Mutations in a helical minibinder against a DUF7365 protein

The target is a DUF7365 domain-containing protein, possibly a single domain of it.

Target sequence: MIHFTPEDISMMVGFIGILLGIYGNFKGSVVAQEKRMVVIEKDIENMRDFRLTAVRRLDNHDEQNKSLLILAEQVKALSEDMKELKALIQNKNN

Starting binder: GLEDAIDEFLELSDIAIDLADQAQKLDKEIRKAVKDLLKDNSDDNRKYVIKLFKKNDKLSKKFAKIMGQWIDALIKVYIEMVKIMKANN

Co-folded model of the target and the binder:
Amino acid sequence: MIHFTPEDISMMVGFIGILLGIYGNFKGSVVAQEKRMVVIEKDIENMRDFRLTAVRRLDNHDEQNKSLLILAEQVKALSEDMKELKALIQNKNN
Amino acid sequence: GLEDAIDEFLELSDIAIDLADQAQKLDKEIRKAVKDLLKDNSDDNRKYVIKLFKKNDKLSKKFAKIMGQWIDALIKVYIEMVKIMKANN
Repeated sequence: MIHFTPEDISMMVGFIGILLGIYGNFKGSVVAQEKRMVVIEKDIENMRDFRLTAVRRLDNHDEQNKSLLILAEQVKALSEDMKELKALIQNKNN
Repeated sequence: GLEDAIDEFLELSDIAIDLADQAQKLDKEIRKAVKDLLKDNSDDNRKYVIKLFKKNDKLSKKFAKIMGQWIDALIKVYIEMVKIMKANN
């Protein structure tokens, strides 16, 4: 069976904390952008205002996309780690 | 057990990666649509940008939901690891 130390557990908890921070920021951005879309739909008559709004929305999208890419990178990295752990478990049980 | 928790984690990981891939394709479409709107402020270009922003909001909400489930699955993996550590001590 795979051995885990108290230091391993401490690192796991710290990592979850970092993930929750990034996830919280991303989720907050999703809620904020949804609120902005409601406002855009209510106030769309001025051509100049919408172009400025679209640029501002694109800037917010850029920050949201950075968070999404960081999360996706963590998913990919941990998925590879978990595949390795699963293989170790299966080899130990054989 | 640990292996079952890992399997659930990997399933959610595949879903999250697929949604991220979709999000990156949509990101490219949005950038082009806004660029086109800035060059030509037509009704059609404004409607298309709004359509893509709404599509992005929907995709982003789905990704956030999957990421929440993915984090829960990761925590379950860690809980099973702690159980193994306690059983060995």

All structures and effects described here come from computation, and none was measured in an experiment.

The first mutant combines A16K and Q24M in the binder's first helix, and its predicted affinity is much lower than that of the starting design. K16 still lies against the target's V75, putting a charge beside a hydrophobic side chain. M24 keeps the contact with target L69 but loses the hydrogen bond to N65. Either change could be costly, and the starting sequence remains the working design.

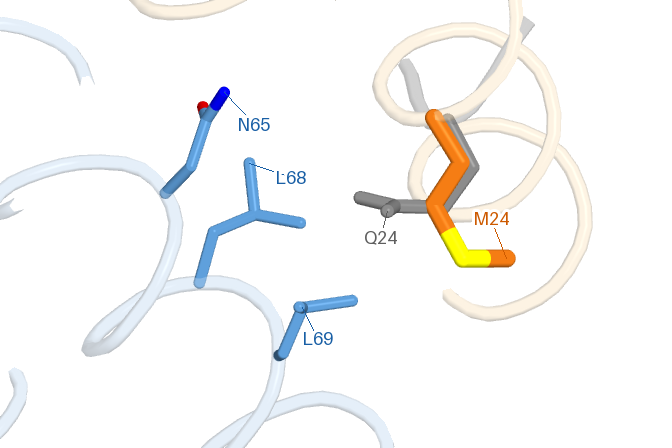
Q24M near target N65, L68 and L69, with the old side chain in gray, the new one in orange and target residues in blue. Dashes in these pictures mark polar contacts in a single prediction; the description keeps to bonds found in a majority of the models.

With Y78L, in the second helix, predicted binding is improved. The tyrosine touched the target's M12 and I16, whereas the leucine also reaches I9 and V13. A compact, branched side chain seems to fit this aliphatic patch better than a ring with a hydroxyl. Y78L enters the working design.

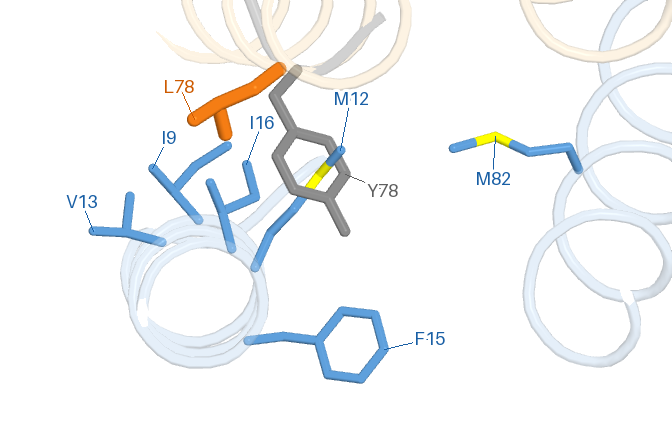
Y78L with target I9, M12, V13 and I16.

The mutant carrying L37E, W70I, V77W and M85L comes out far behind in the prediction. I70 keeps only the target's V75, giving up the tryptophan's reach to L19 and L78. E37 loses target R51, and L85 loses F4 and I9. W77 adds target L85, but the overall thinning of the packing is a likely reason for the drop.

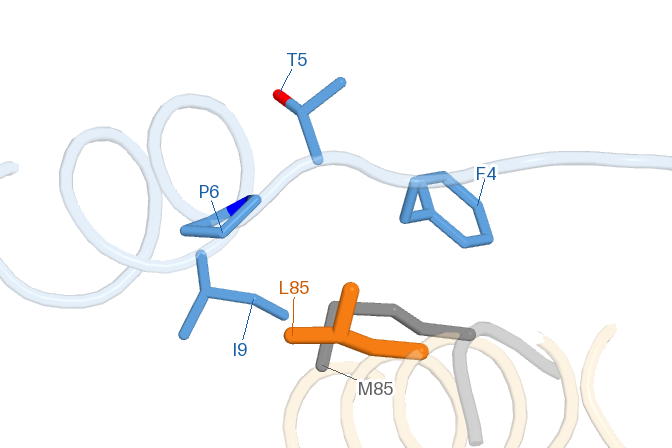
M85L beside target F4, T5, P6 and I9.

Pairing N56F with D57L in the second helix gives a higher predicted affinity. N56 formed a hydrogen bond to the target's Q64, while F56 lies against H61, Q64 and N65. D57 made a salt bridge with target R57, while L57 rests on Q33, E34 and M37. Covering more surface, including the carbon portions of polar side chains, appears to outweigh the lost polar bonds. Both mutations are kept, and their separate contributions are unknown.

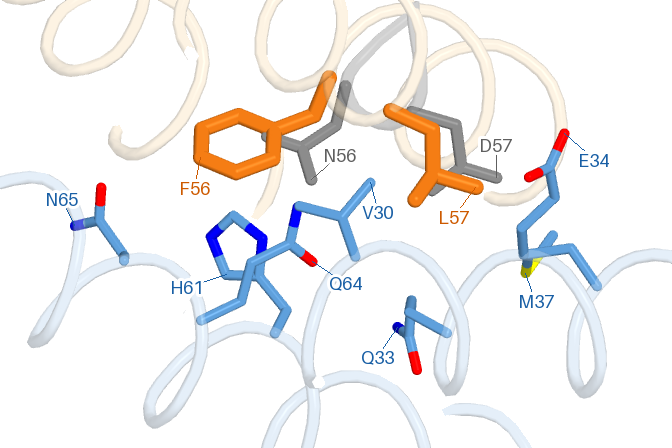
D57L and N56F among target Q33, E34, M37, H61, Q64 and N65.

For E3Q, V49R, M67H and L74F together, predicted binding is greatly reduced. Q3 loses the hydrogen bond to the target's Q90, and R49 brings a positive charge close to target R57. H67 places a polar ring at a largely hydrophobic site and loses target V75. F74 extends its contacts to target F15, L19 and M82, so any benefit it brings is hidden among these liabilities.

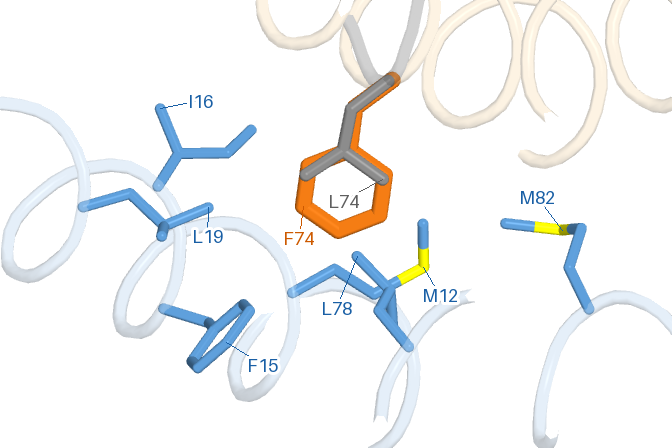
L74F with target M12, F15, I16, L19, L78 and M82.

F63V alone makes predicted affinity much lower. The phenylalanine, in the second helix, spans the target's F26, L68 and L71, and the valine no longer reaches L71. These residues are far apart in the target's sequence but close in space, and a large side chain probably fills the gap between them. F63 stays.

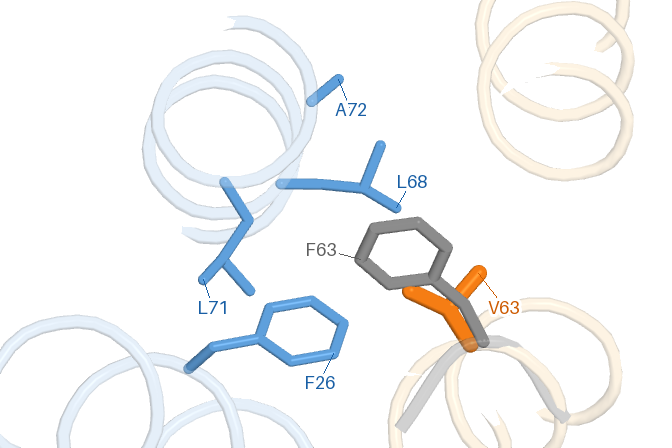
F63V next to target F26, L68 and L71.

A mutant with D27Q, K39D, F56N and I71L comes out behind the working design in the prediction. Q27 exchanges a hydrogen bond to the target's H61 for one to D62. N56 bonds to target H61 but lacks the ring's packing against Q64 and N65. L71 shifts from target L20 to L19, and position 39 has no lasting contact either way. The changes at 27 and 56 are plausible causes, though this mutant cannot separate them.

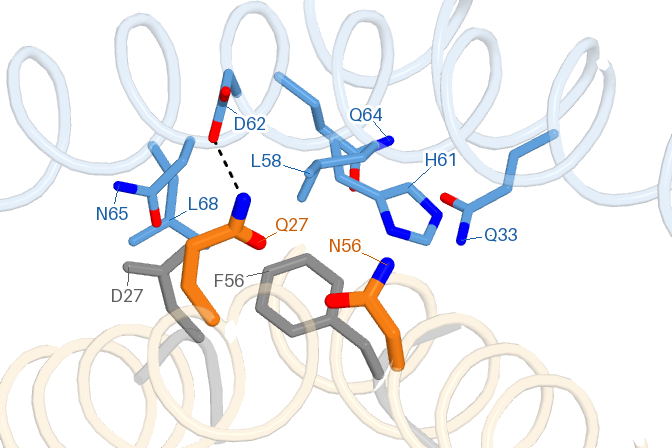
D27Q and F56N near target H61, D62, Q64 and N65.

Combining V34Y, F53Y, L57Y and M81V sharply reduces predicted binding. Y53 and Y57 gain hydrogen bonds, to the backbone of target R57 and to target E34 respectively. However, neither Y34 nor Y53 retains the target's L58, Y57 leaves M37, and V81 leaves M12. The new bonds seem a poor exchange for this hydrophobic contact.

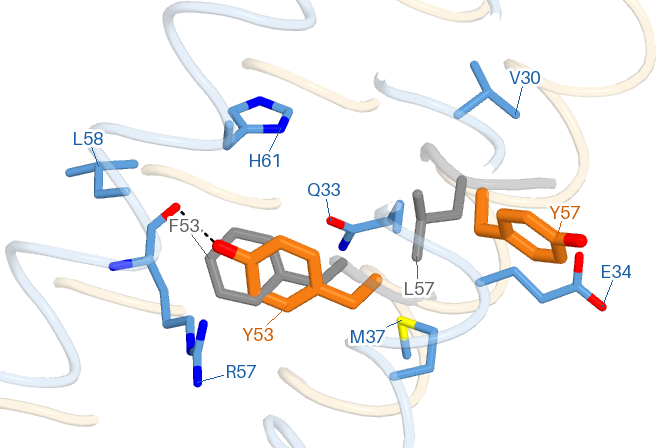
F53Y and L57Y with target Q33, E34, M37, R57, L58 and H61.

Predicted affinity is lower with I50K and N88S. I50, in the second helix, sits in a hydrophobic cluster formed by the target's M37, I40, I44 and F50, which the lysine abandons for E41. Near the binder's C terminus, S88 loses the asparagine's contact with target M1 and its hydrogen bond to the backbone of I2. Both losses may contribute.

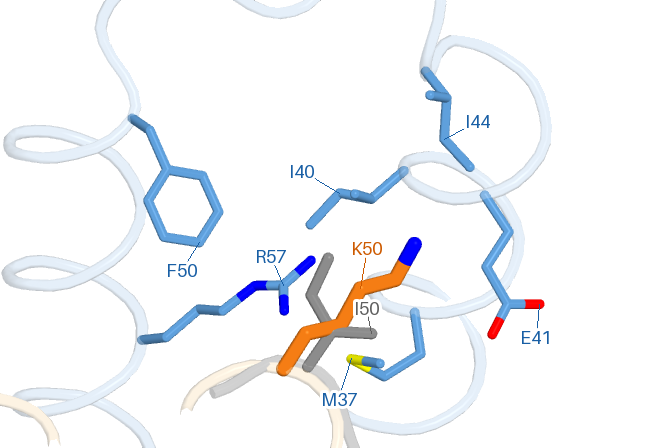
I50K near target M37, I40, E41, I44 and F50.

The set L2A, A23L, L38W and L78M falls far behind in the prediction. A2 loses the target's F4 and only grazes I89. M78 gives up target I9 and V13, the contacts that the leucine had gained. The larger L23 and W38 find no new partners, although W38 adds a backbone hydrogen bond to target R51. Weaker packing at positions 2 and 78 is a reasonable explanation.

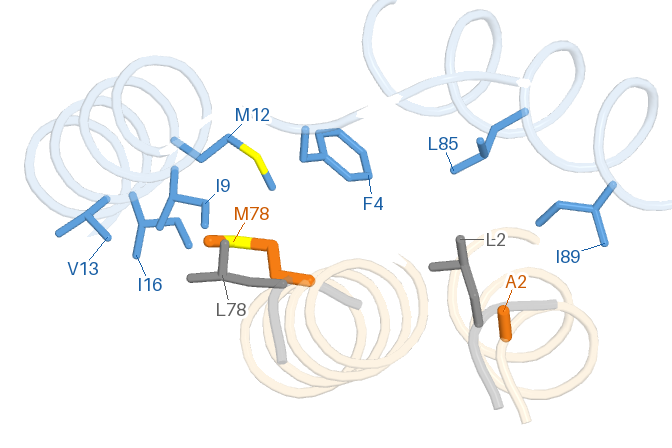
L78M and L2A with target F4, I9, M12, V13, I16 and I89.

When N41D, K54R, A64V and I71L are made together, predicted binding is improved. D41, in the loop between the binder's helices, stays against the target's R51, adds packing on F50 and accepts a hydrogen bond from its backbone, despite the nearby negative charge of D49. R54 keeps the lysine's salt bridge to target E41 and adds one to E34. V64 extends packing from target F26 to Y23 and K27, while L71 trades target L20 for L19. The binder's R46 also gains hydrogen bonds to the backbone of target I44 and M47, suggesting a better seated loop region. All four mutations join the working design.

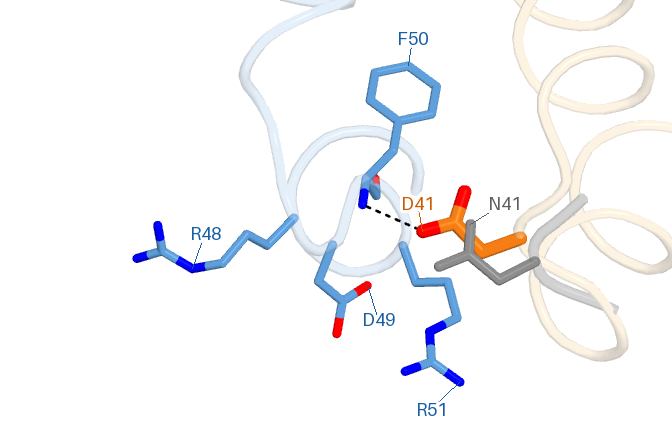
N41D beside target R48, D49, F50 and R51.

The combination of R54T, F56Y, L57F and V82L has a lower predicted affinity. T54 cannot form the salt bridges to the target's E34 and E41, and the binder's K61 also loses its bridge to E34. Y56 gains a hydrogen bond to target N65 but leaves Q64, F57 adds target E34, and L82 stays on target I9. Leaving the acidic patch without its positive partners is the most apparent cost.

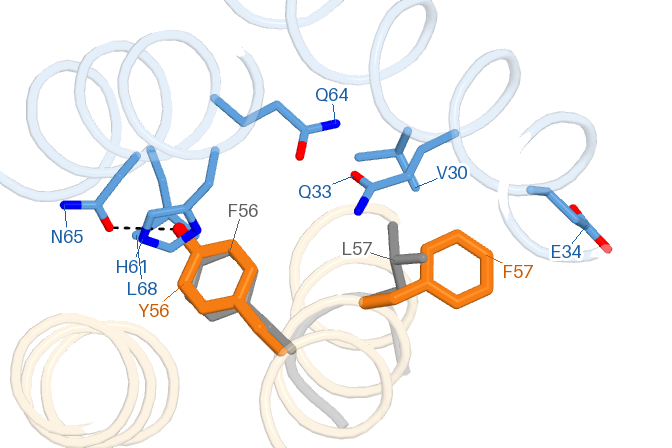
L57F and F56Y near target Q33, E34, H61, Q64 and N65.

F53W leaves predicted binding about unchanged. The tryptophan keeps the target's M37 and R57 but touches F50 and A54 in place of L58 and H61, while the binder's I50 loses some packing. Gains and losses seem to cancel, and the working design keeps F53.

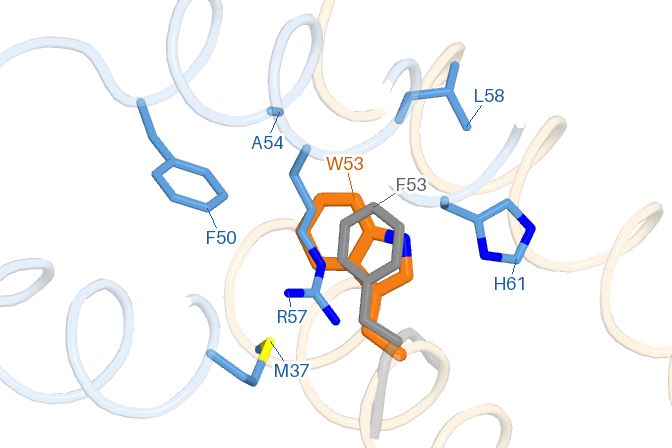
F53W among target M37, F50, A54, R57, L58 and H61.

With D27Q on its own, predicted binding is reduced. The aspartate, in the first helix, sits near the target's D62, so removing its charge might look helpful, and Q27 does form a hydrogen bond to D62. Yet it loses the bond to target H61 and the contact with N65, and the binder's I30 also leaves H61. Those interactions appear to matter more than the repulsion. This mutation may also account for some of the earlier drop when it accompanied F56N.

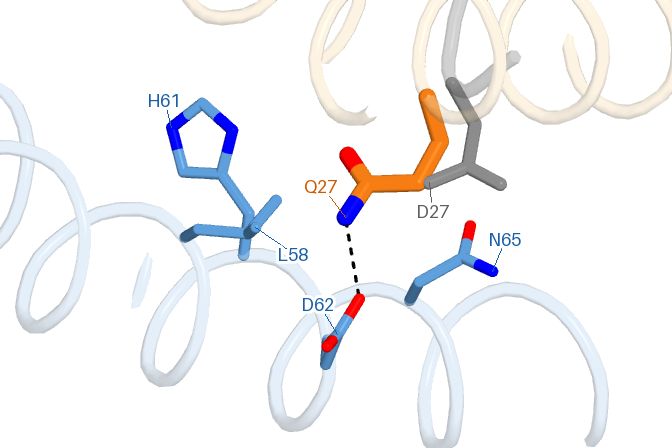
D27Q with target L58, H61, D62 and N65.

Predicted affinity is far lower for the mutant with L2Y, R46F, M67Y and L74I. F46 touches more of the target, adding I40 and T53, but cannot make the arginine's hydrogen bonds to the backbone of I44 and M47. The binder's D41 loses its bond to the backbone of target F50 as well. Y2 loses target F4, while Y67 and I74 keep the same partners. Disrupted hydrogen bonding around the loop is one possible cause.

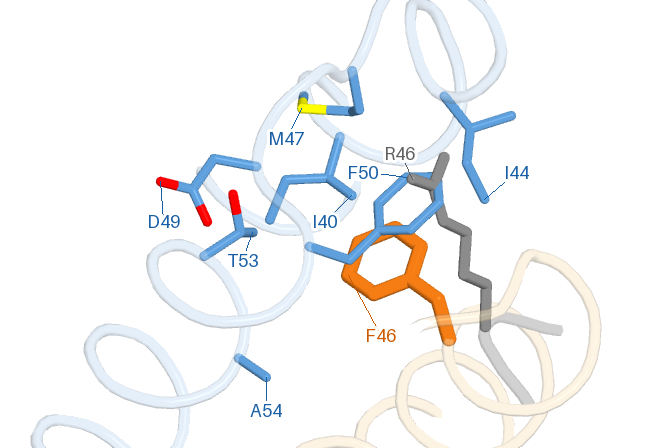
R46F near target I40, I44, M47, F50 and T53.

D41Y with L74Q also leaves predicted binding greatly reduced. Y41 loses the target's R51 and the bond to the F50 backbone, and the binder's R46 again loses its backbone bonds. Q74 brings a polar amide between target I16 and L78 and no longer touches M12. Both the loosened loop and the polar group in a hydrophobic site could be responsible.

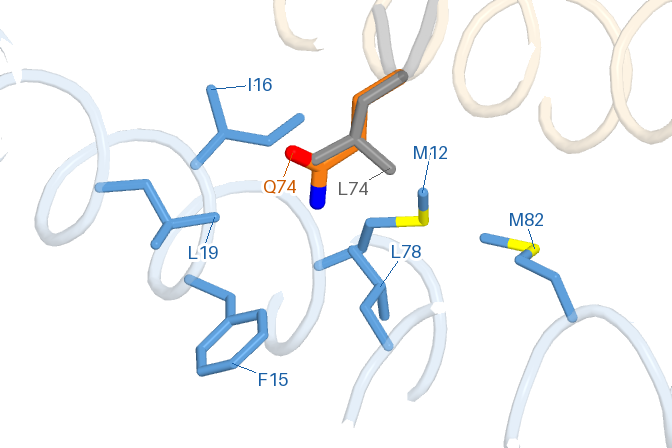
L74Q with target M12, I16, L19 and L78.

For A20W, in the first helix, predicted affinity is essentially the same. The alanine makes little contact, whereas the tryptophan lies across the target's L68, L69, A72 and K76. The binder's A23 loses target L68 and a few contacts elsewhere shift, but the contacts do not clearly explain the lack of gain. A20 is retained.

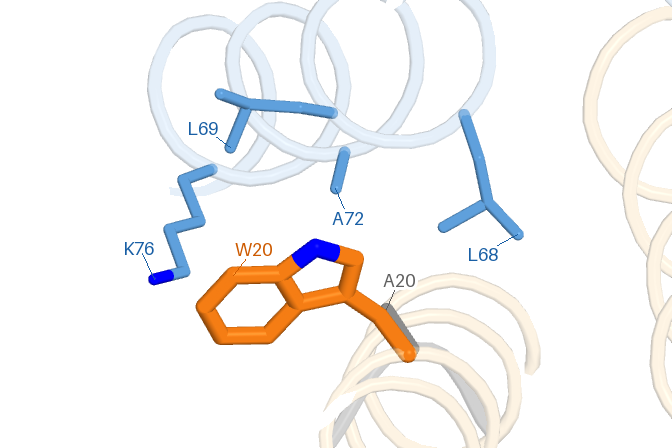
A20W against target L68, L69, A72 and K76.

A mutant with I50V, R54K, V64A and L71I comes out roughly level in the prediction. V50 keeps the target's M37, E41 and I44 but loses I40 and F50. The other mutations restore starting residues: K54 bridges only to target E41, A64 loses packing on Y23 and K27, and I71 returns to L20. Since these reversions are tolerated while D41 remains, N41D may have supplied much of the earlier gain, although it is never tested alone. The working design does not change.

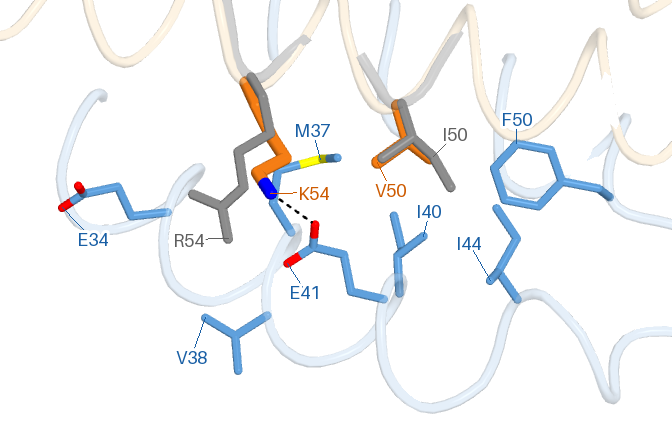
I50V and R54K with target E34, M37, I40, E41, I44 and F50.

Together, F53I and F63V put the binder far behind in the prediction. I53 holds only the target's M37, losing R57, L58 and H61, and V63 holds only F26. F63V already causes a large drop by itself, so the cost of F53I is uncertain, though its shorter reach is unlikely to help.

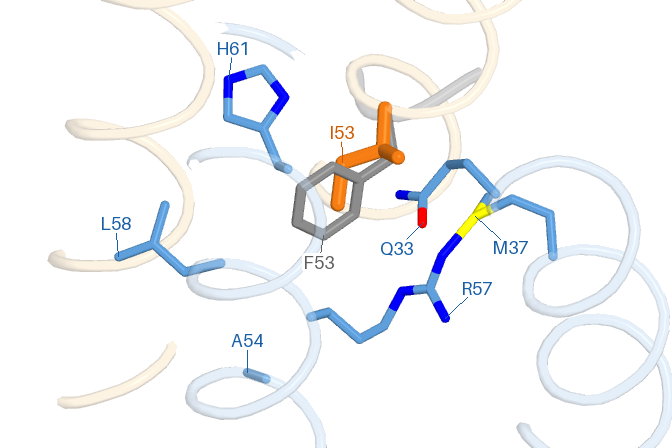
F53I near target M37, R57, L58 and H61.

The best design overall carries N41D, K54R, N56F, D57L, A64V, I71L and Y78L. Its predicted affinity is much higher than that of the starting binder, and its interface is modelled with confidence.

Best design: GLEDAIDEFLELSDIAIDLADQAQKLDKEIRKAVKDLLKDDSDDNRKYVIKLFRKFLKLSKKFVKIMGQWLDALIKVLIEMVKIMKANN

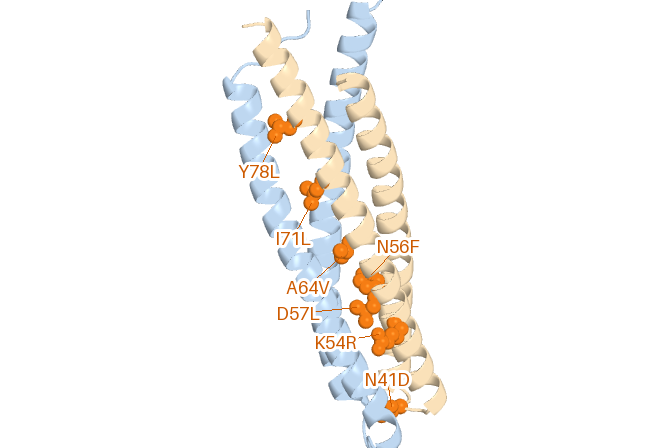
The whole final complex, with the target in pale blue, the binder in pale orange and side chains that differ from the start as orange spheres.

Against this target, the predictions favor a long, well-fitted hydrophobic face on the binder's second helix. The clearest preferences, each shown by a single mutation, are phenylalanine over valine at 63, against the target's F26, L68 and L71, and leucine over tyrosine at 78, against the target's I9, M12, V13 and I16. Binder position 53 accepts phenylalanine or tryptophan. Combined mutations point less directly to isoleucine or valine at 50, the F56 and L57 pair, and keeping M67, W70, L74, M81 and M85.

The favored polar residues have specific partners: binder D27 with target H61, binder D41 and R46 with the target backbone between I44 and F50, and arginine or lysine at binder position 54 with target E41. The predictions argue against shrinking the large hydrophobic residues at 63 and 70, putting polar or charged groups into hydrophobic sites, and removing an aspartate merely because a like charge is nearby. Extra bulk, as at binder position 20, brings no predicted gain simply by touching more of the target.